The starting design is a helical minibinder of 63 residues, set against a GLPGLI family protein from an unclassified Bacteroidota organism. Its third helix lies across several target strands and reaches a helical patch, while the loop leading into its second helix touches both regions.

Target sequence: MKQKLLYIFFFAVSNLFSQVDSVNLIKYSTDYRFKDGIFLTFEYVKSNSPIPKTNIQFITESDDIDYYTKLFNQKKITYTDNGKTVEISSENVWGFSKNGTLYIQWNNELFRIPYIGSISHFIANVTLYRDRFQDPFMYDPYFSSFPQPSYSSKETRQFLLDFSSGQIIEYNVQNVSAILMRDTELFDEYNLLKKRKKRQLMFLYIRRFNERNPLYFPKN

Starting binder: MSKKEVAEEIIEEFFEKNPDDSIDSEDFNELFKEFQKKYKGNSKDLEDDKDLFFEAVYDYMLR

In silico complex, binder last:
Amino acid sequence: MKQKLLYIFFFAVSNLFSQVDSVNLIKYSTDYRFKDGIFLTFEYVKSNSPIPKTNIQFITESDDIDYYTKLFNQKKITYTDNGKTVEISSENVWGFSKNGTLYIQWNNELFRIPYIGSISHFIANVTLYRDRFQDPFMYDPYFSSFPQPSYSSKETRQFLLDFSSGQIIEYNVQNVSAILMRDTELFDEYNLLKKRKKRQLMFLYIRRFNERNPLYFPKN
Amino acid sequence: MSKKEVAEEIIEEFFEKNPDDSIDSEDFNELFKEFQKKYKGNSKDLEDDKDLFFEAVYDYMLR
């Protein structure tokens, strides 16, 4: 079962026609703080322009330590946009920032993203739901006409967030190597490593990639 | 020993043997199982315990 992974793909709505004035950019560093609020889509994250609590209609106190957990547990979120009340399904919101720290909603769960860069990294305790007919080794053709119950398990997985696309990518040697193709010097170094070393040094090479290919945000 | 001190000890031992290593999902599960055996606290807070352990891992990976 360890080789069968539930691939979770976010459909990031990216405004590729947005242009950012290059003289008004700030390089990301650990001193950078995301603004407090919810990010409707990844575009809001890339511009650090969330919907603030003051625009959200919610009965929970804004200083409640569990404010966002409670907000995302609602089926719908209501907010004010230019004087108009808008209602959206909470499961469609990308995530939030609290105390300068970014959180992503994924598979209807909220995860902190502790490491931010052009290739960001996070660890998630994900719930995997399995249908027996989606797994041919668990599917029994002799009993296929019988009802088959769904089952779930919690598994710890590691993921990368590619800030250029908003894609969530599973953290493994193959995907790290593919990312490093954007930086041929790092790719050539990494590609020469033996298989065991490639696995051992994945995070080091992600850090080196981010140092050489830094993330930038608008100066808002 | 506190929860945090037990977690830090396990992770420090791992990185002593593997100074530049990454912890993949299988490594994490094995180390977390060791943490649960050494820490004799209430298992009802499993997700909180995992979050604490994640933070300890990041403290080392980002050093």
């Amino acid at each position: 079962m360890k080789q069968k992974l539930l691939y979770i793909f976010f459909f990031a709505v990216s405004n590729l026609f947005s242009q950012v004035d290059s003289v008004n950019l700030i390089k990301y560093s650990t001193d950078y703080r995301f603004k407090d609020g919810i990010f409707l889509t990844f575009e809001y994250v890339k511009s650090n322009s969330p919907i603030p609590k003051t625009n959200i209609q919610f009965i929970t106190e804004s200083d409640d330590i569990d404010y966002y957990t409670k907000l995302f547990n609602q089926k719908k979120i209501t907010y004010t946009d230019n004087g108009k009340t808008v209602e959206i399904s909470s499961e469609n919101v990308w995530g939030f920032s609290k105390n300068g720290t970014l959180y992503i909603q994924w598979n209807n769960e909220l995860f902190r993203i502790p490491y931010i860069g052009s290739i960001s990294h996070f660890i998630a305790n994900v719930t995997l739901y399995r249908d027996r007919f989606q797994d041919p080794f668990m599917y029994d053709p002799y009993f296929s006409s019988f009802p088959q119950p769904s089952y779930s398990s919690k598994e710890t997985r590691q993921f990368l967030l590619d800030f250029s696309s908003g894609q969530i990518i599973e953290y493994n040697v193959q995907n790290v190597s593919a990312i490093l193709m954007r930086d041929t010097e790092l790719f050539d170094e990494y590609n020469l490593l033996k298989k065991r070393k490639k696995r051992q040094l994945m995070f080091l090479y992600i850090r080196r990639f981010n140092e050489r290919n830094p993330l930038y945000f608008p100066k808002n | 020993m506190s929860k945090k001190e037990v977690a830090e000890e396990i992770i420090e031992e791992f990185f002593e043997k593997n100074p530049d290593d990454s912890i993949d999902s299988e490594d994490f599960n094995e180390l977390f199982k060791e943490f649960q055996k050494k820490y004799k606290g209430n298992s009802k807070d499993l997700e909180d315990d995992k979050d604490l352990f994640f933070e300890a891992v990041y403290d080392y990976m980002l050093r």

On the third helix, binder Phe54 rests against target Ile123 and Thr156, and binder Tyr58 against target Pro114, His121 and Ile123. Binder Met61 and Leu62 cover target Phe203. In the loop, binder Ser22 hydrogen-bonds with target Gln200 and nearby residues, and binder Asp24 forms a salt bridge with target Arg199. All structures and outcomes here are computed, so statements about binding describe modelled interface quality, untested by experiment.

Each round makes replacements in the binder and is compared with the reference, the best design up to that point.

## Round 1: position 50

Lys50Leu is predicted to bind about as well as the starting design, which remains the reference. The lysine, on the third helix, only grazes target Asn125 and Thr156, whereas leucine settles against Asn125. A few contacts appear elsewhere, including binder Phe28 with target Ile123, but they bring no net advantage.

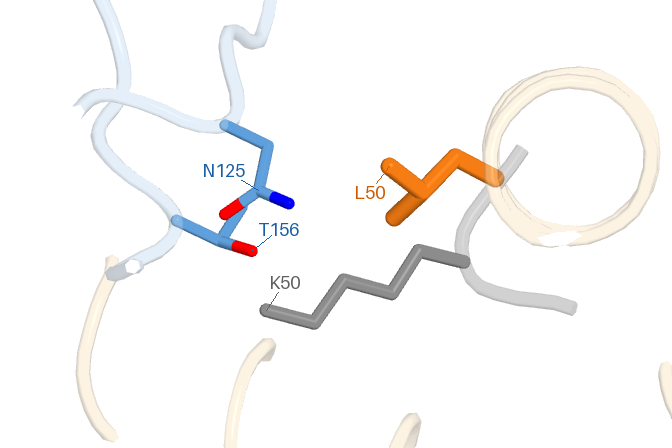
Lys50Leu beside target Asn125 and Thr156, with the old side chain in gray, the new one in orange and target residues in blue. Here and below, any dashes link polar atoms that lie close in one sampled model; only those that persist from model to model count as bonds in the text.

## Round 2: positions 23 and 25

Ile23Pro+Ser25Asn is predicted to bind far better and becomes the reference. At the start of the second helix, Ser25 hydrogen-bonds to the backbone of target Thr156; asparagine instead bonds to the backbone of target Gln158 and lies against Arg157. Loop position 23 keeps its backbone bond to Gln158. Binder Asp21 gains a salt bridge with target Lys197, while Ser22 loses side-chain bonds to the target backbone.

Proline may stiffen the loop, and the longer amide may suit the target strand better, but their contributions cannot be separated.

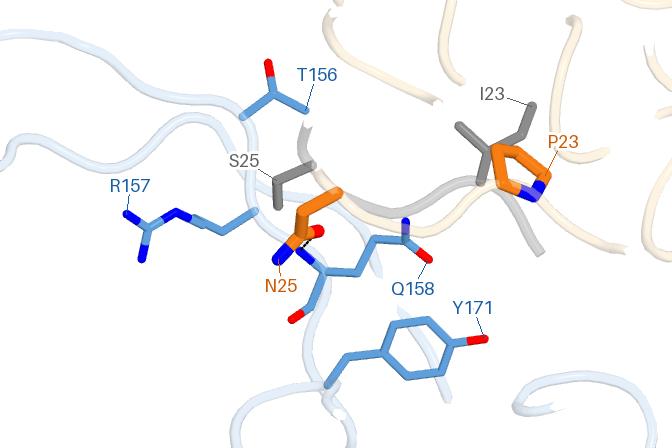
Ile23Pro+Ser25Asn with target Thr156, Arg157, Gln158 and Tyr171.

## Round 3: position 22

Ser22Gly is expected to reduce affinity sharply and is discarded. The backbone hydrogen bond to target Gln200 survives, although neighbouring binder Asp21 loses its salt bridge with target Lys197. One plausible reading is that serine helps hold the loop in shape, and glycine allows too much freedom at an attachment point.

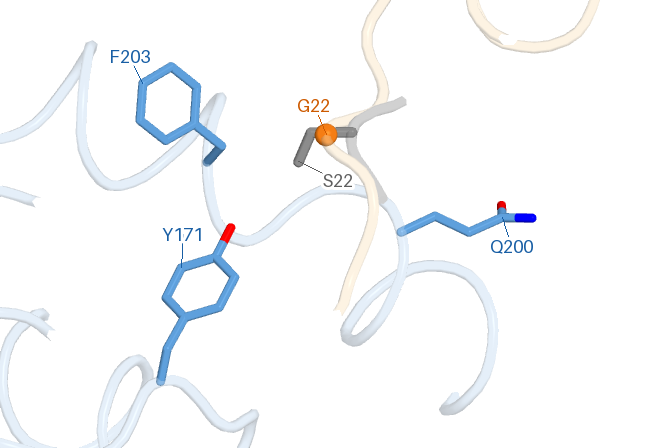
Ser22Gly near target Tyr171, Gln200 and Phe203.

## Round 4: positions 47 and 54

Glu47Phe+Phe54Met ties with the reference by the score and is not kept. On the third helix, position 47 trades a hydrogen bond to target Asn125 for ring contact with Asn125 and Lys154. Phe54 spans target Ile123, Asn125 and Thr156, but methionine reaches only Ile123. Some contact with target Arg199 also goes, so gains and losses may be cancelling.

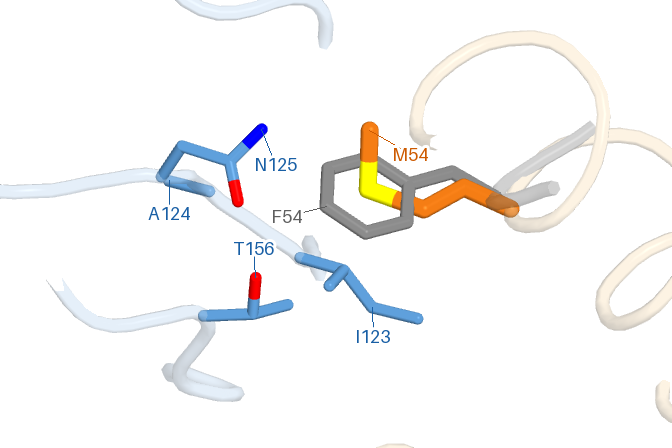
Phe54Met with target Ile123, Ala124, Asn125 and Thr156.

## Round 5: position 54

With Phe54Leu alone, the design is predicted to bind worse, so the reference stands. Leucine keeps the hydrophobic contact with target Ile123 and gives up Asn125 and Thr156. The lost coverage may matter in this setting, but methionine gives up the same contacts in round 4 with no net penalty, so size is at most a partial explanation.

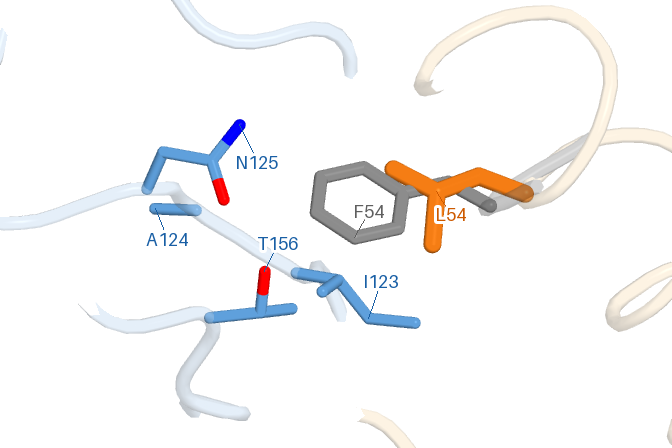
Phe54Leu facing target residues Ile123 to Asn125, and Thr156.

## Round 6: position 61

Met61Gly is far inferior by the score and is dropped. Near the end of the third helix, methionine lies against target Phe203 while its backbone hydrogen-bonds to Arg207. Glycine holds neither, and salt bridges to target Lys197 and Arg199 disappear too. The likely costs are an uncovered aromatic surface and a less stable helix.

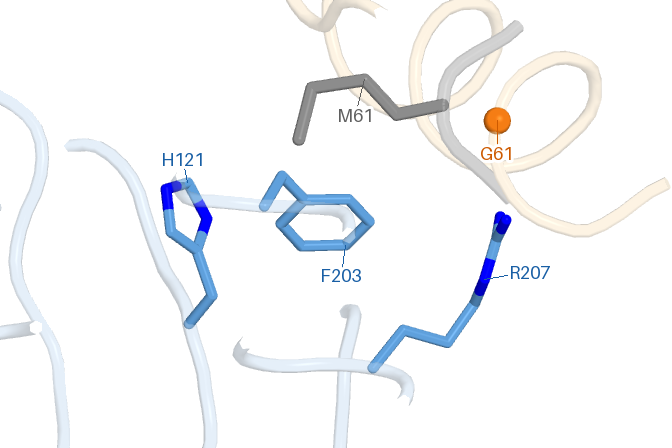
Met61Gly with target His121, Phe203 and Arg207.

## Round 7: position 21

Asp21Gly is expected to enhance affinity and is carried forward. Aspartate pairs with target Lys197 and leans on Gln200, whereas glycine only brushes Gln200 and Leu201. Elsewhere, binder Asn18 gains a hydrogen bond to target Gln200, and binder Tyr58 gains contact with target Phe122. Glycine may let the loop turn more comfortably, which could be worth more than the lost salt bridge.

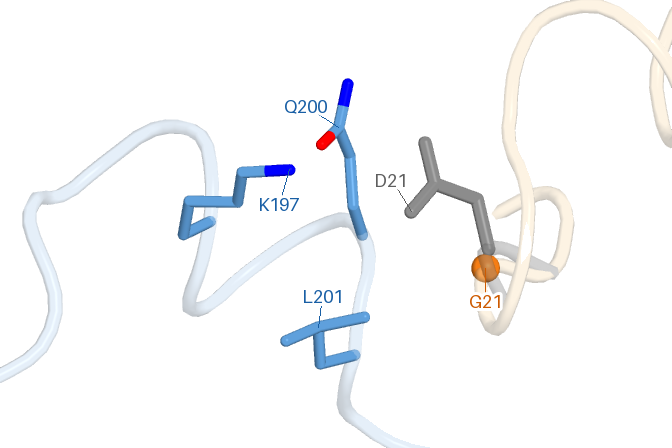
Asp21Gly beside target Lys197, Gln200 and Leu201.

## Round 8: positions 23 and 61

Pro23Ala+Met61Leu is predicted to bind much worse, and neither replacement is retained. Alanine keeps the backbone bond to target Gln158, but adjacent binder Asp24 loses its own. Leucine preserves the backbone bond to target Arg207 without reproducing methionine's contact with Phe203. A looser loop, a poorer fit of the branched side chain, or both could be responsible.

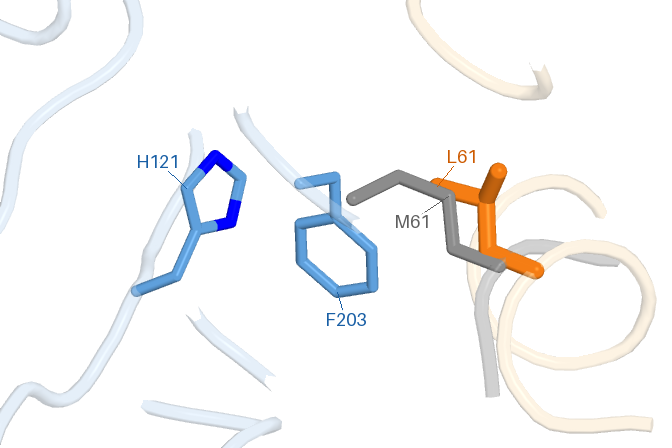
Met61Leu near target His121 and Phe203.

## Round 9: positions 22 and 62

Ser22Gly+Leu62Ile is inferior by the score and is set aside. Gly22 still bonds to the backbone of target Gln200, and isoleucine, like leucine, touches target Tyr115 and Phe203. Further away, binder Lys50 loses contacts with target Asn125 and Thr156, and binder Phe54 with target Ile123. Round 3 makes the glycine a reasonable suspect, leaving the effect of isoleucine unresolved.

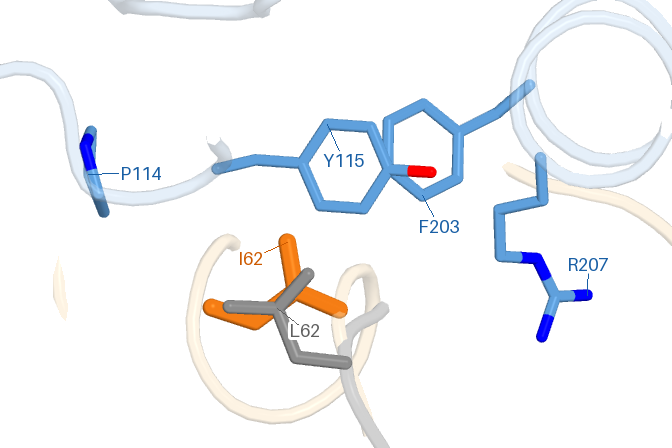
Leu62Ile among target Pro114, Tyr115, Phe203 and Arg207.

## Round 10: positions 24 and 55

Asp24Trp+Glu55Trp is expected to reduce affinity greatly and is rejected. In the reference, Asp24 pairs with target Arg199 and bonds through its backbone to Gln158, while Glu55, on the third helix, pairs with target Arg112. The variant cannot be placed reliably, so its contacts are unknown. Bulky neutral rings cannot form those salt bridges and may also crowd the interface.

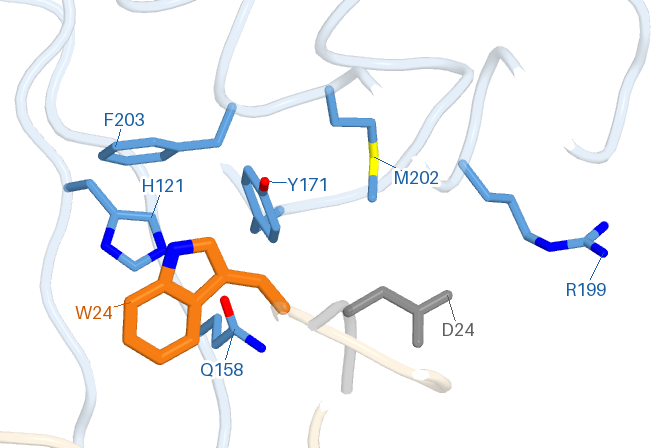
Asp24Trp with surrounding target residues, including Gln158, Tyr171 and Arg199.

## Round 11: position 20

Asp20Glu leaves predicted binding essentially unchanged, and the reference stays. Either acid only skims target Gln200, Leu201 and Leu204 from the loop. The extra methylene apparently finds nothing useful to reach.

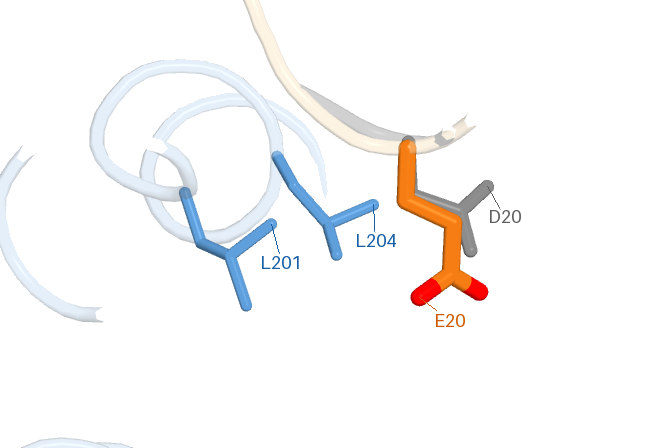
Asp20Glu beside target Leu201 and Leu204.

## Round 12: positions 32, 46 and 54

Phe32Tyr+Leu46Glu+Phe54Val is superior by the score, and all three enter the reference. Positions 32 and 46, on the second and third helices, have no lasting contact with the target before or after. Valine touches only target Ile123, where phenylalanine also covers Ala124, Asn125 and Thr156.

The contacts do not explain the gain. The binder's own helices may settle differently, and with leucine faring worse at position 54, this is no evidence that smaller is simply better.

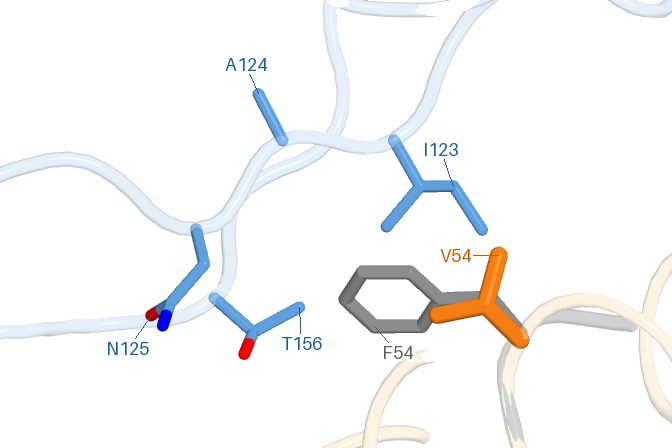
Phe54Val opposite target Ile123, Ala124, Asn125 and Thr156.

## Round 13: position 20

On the updated reference, Asp20Glu is again level by the score and is not adopted. Glutamate stays in faint contact with target Leu201 and Leu204 and loses the marginal touch on Gln200. Those leucines offer no partner for a carboxylate of either length.

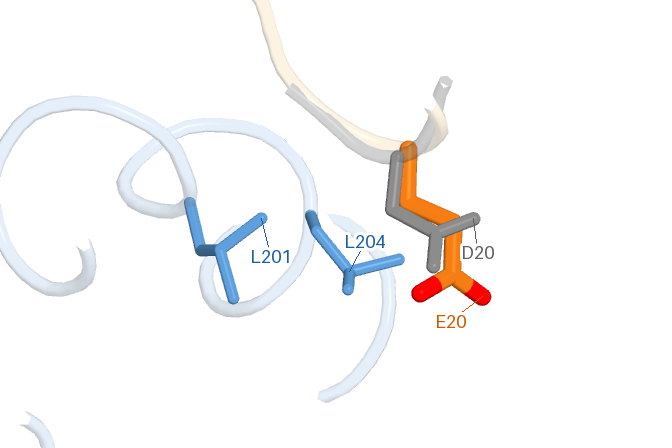
Asp20Glu with target Leu201 and Leu204.

## Round 14: positions 42 and 50

No appreciable change in affinity is expected from Asn42Asp+Lys50Leu, so the reference holds. Loop position 42 stays off the interface. Lys50 now lies against target Thr156 and hydrogen-bonds to it; leucine exchanges that for contact with Asn125, seemingly an even trade.

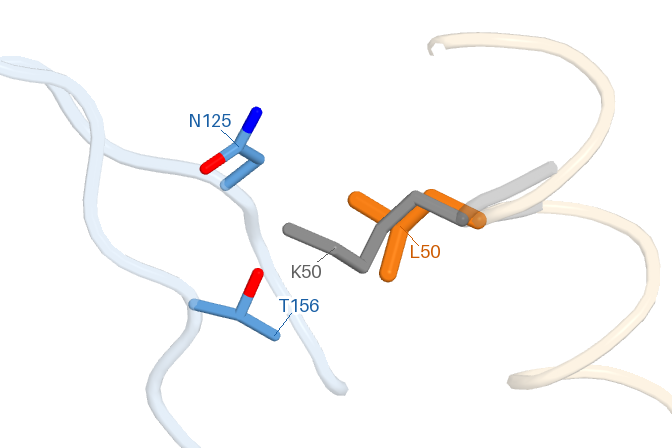
Lys50Leu near target Asn125 and Thr156.

## Round 15: positions 28, 47 and 50

Phe28Val+Glu47Lys+Lys50Leu is predicted to bind much like the reference and is not carried forward. On the second helix, Val28 keeps target Thr156 and adds Gln158. Position 47, disengaged in the reference, now hydrogen-bonds to the backbone of target Leu110, and Leu50 leaves Thr156 for target Phe111 and Asn125.

Binder Asn25 also gains hydrogen bonds, but binder Tyr58 and Arg63 lose bonds to target Ile123 and Arg207, respectively. New contacts in one area may be offset by losses in another.

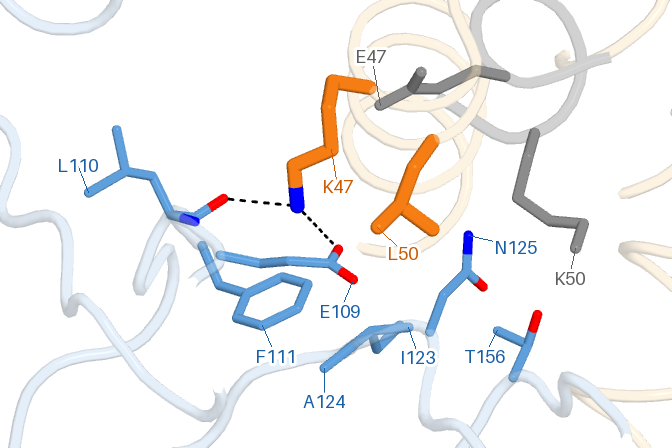
Glu47Lys+Lys50Leu with target residues including Leu110, Phe111, Asn125 and Thr156.

## Round 16: positions 14, 20 and 50

By the score, Phe14Tyr+Asp20Gly+Lys50Arg makes no real difference, and the reference is unchanged. Tyr14 brings the first helix just within reach of target Gln200, while Gly20 remains peripheral. Arginine lies along target Asn125 and Thr156 without lysine's hydrogen bond, suggesting that this bond is dispensable.

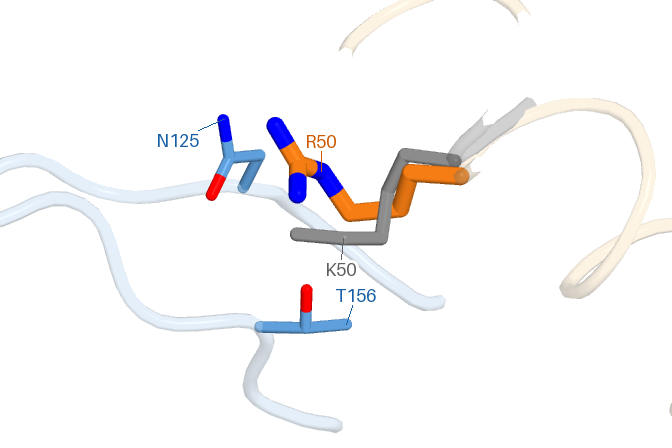
Lys50Arg beside target Asn125 and Thr156.

## Round 17: position 50

Lys50Leu by itself is expected to leave affinity about where it is, so lysine stays. Contact again shifts from target Thr156 to Asn125, and binder Asn25 loses some contact with target Gln158. This supports the view that position 50 accepts either a charged or a hydrophobic side chain.

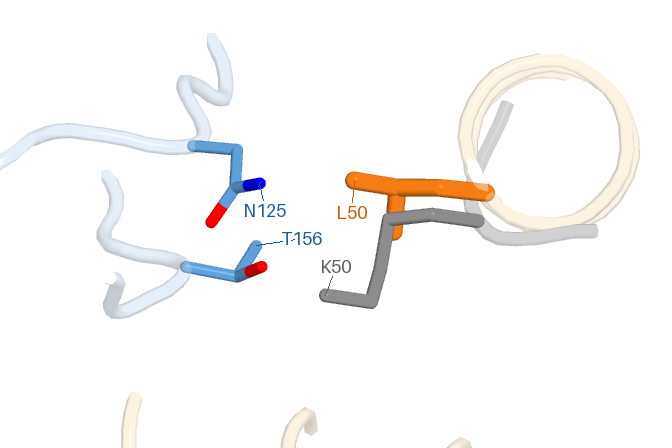
Lys50Leu with target Asn125 and Thr156.

## Round 18: positions 16, 20 and 27

Glu16Lys+Asp20Glu+Asp27Glu is predicted to bind comparably and is not kept. Positions 16 and 27, on the first and second helices, have no persistent target partner in either design, and Glu20 only grazes target Leu201 and Leu204. That lack of engagement probably explains why a set containing a charge reversal is tolerated.

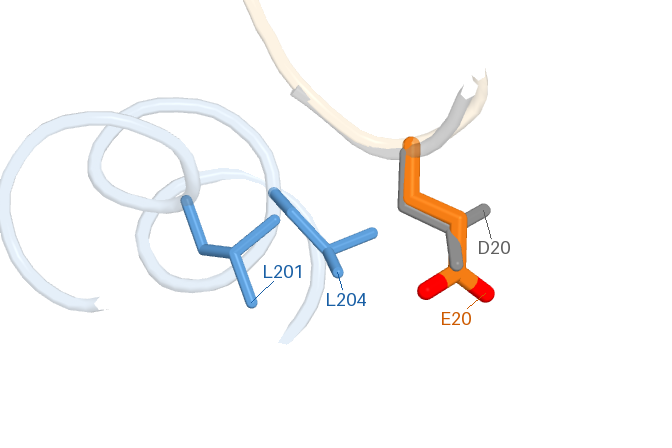
Asp20Glu near target Leu201 and Leu204.

## The resulting design and the target's preferences

The best design is the one from round 12, which carries Asp21Gly+Ile23Pro+Ser25Asn+Phe32Tyr+Leu46Glu+Phe54Val. It is predicted to bind far better than the start, and its interface is modelled with confidence.

Final binder: MSKKEVAEEIIEEFFEKNPDGSPDNEDFNELYKEFQKKYKGNSKDEEDDKDLFVEAVYDYMLR

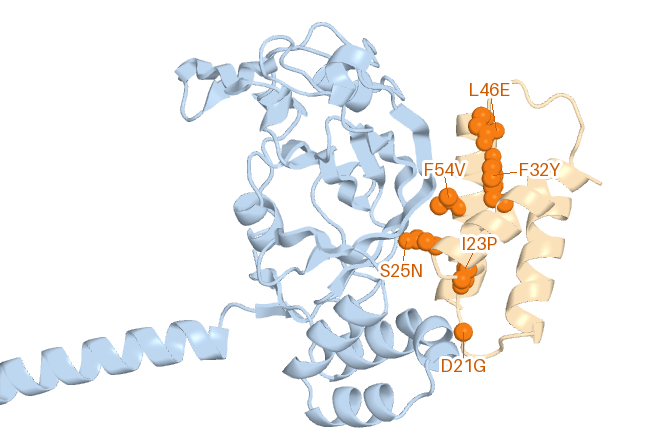
The whole final complex, with the target in pale blue, the binder in pale orange and side chains that differ from the start as orange spheres.

The predictions favor a binder loop shaped to offer its backbone to target Gln200 and Gln158. That means glycine at 21, serine at 22, and proline at 23 together with asparagine at 25. They also favor keeping the acids at binder positions 24 and 55 opposite target Arg199 and Arg112, although these are tested only together.

Along the third helix, the favored design presents a flexible hydrophobic Met61 to target Phe203, with Leu62 beside it against target Tyr115. Binder Tyr58 combines ring contact and hydrogen bonds around target His121 to Ile123; it looks central but is never replaced. Position 54 meets target Ile123 with a hydrophobic side chain whose best shape seems to depend on the rest of the binder. Positions 20 and 50 tolerate the alternatives tried, with no predicted gain.

The predictions argue against glycine at 22 or 61, Phe54Leu alone, Pro23Ala+Met61Leu, and tryptophans in place of both salt-bridging acids.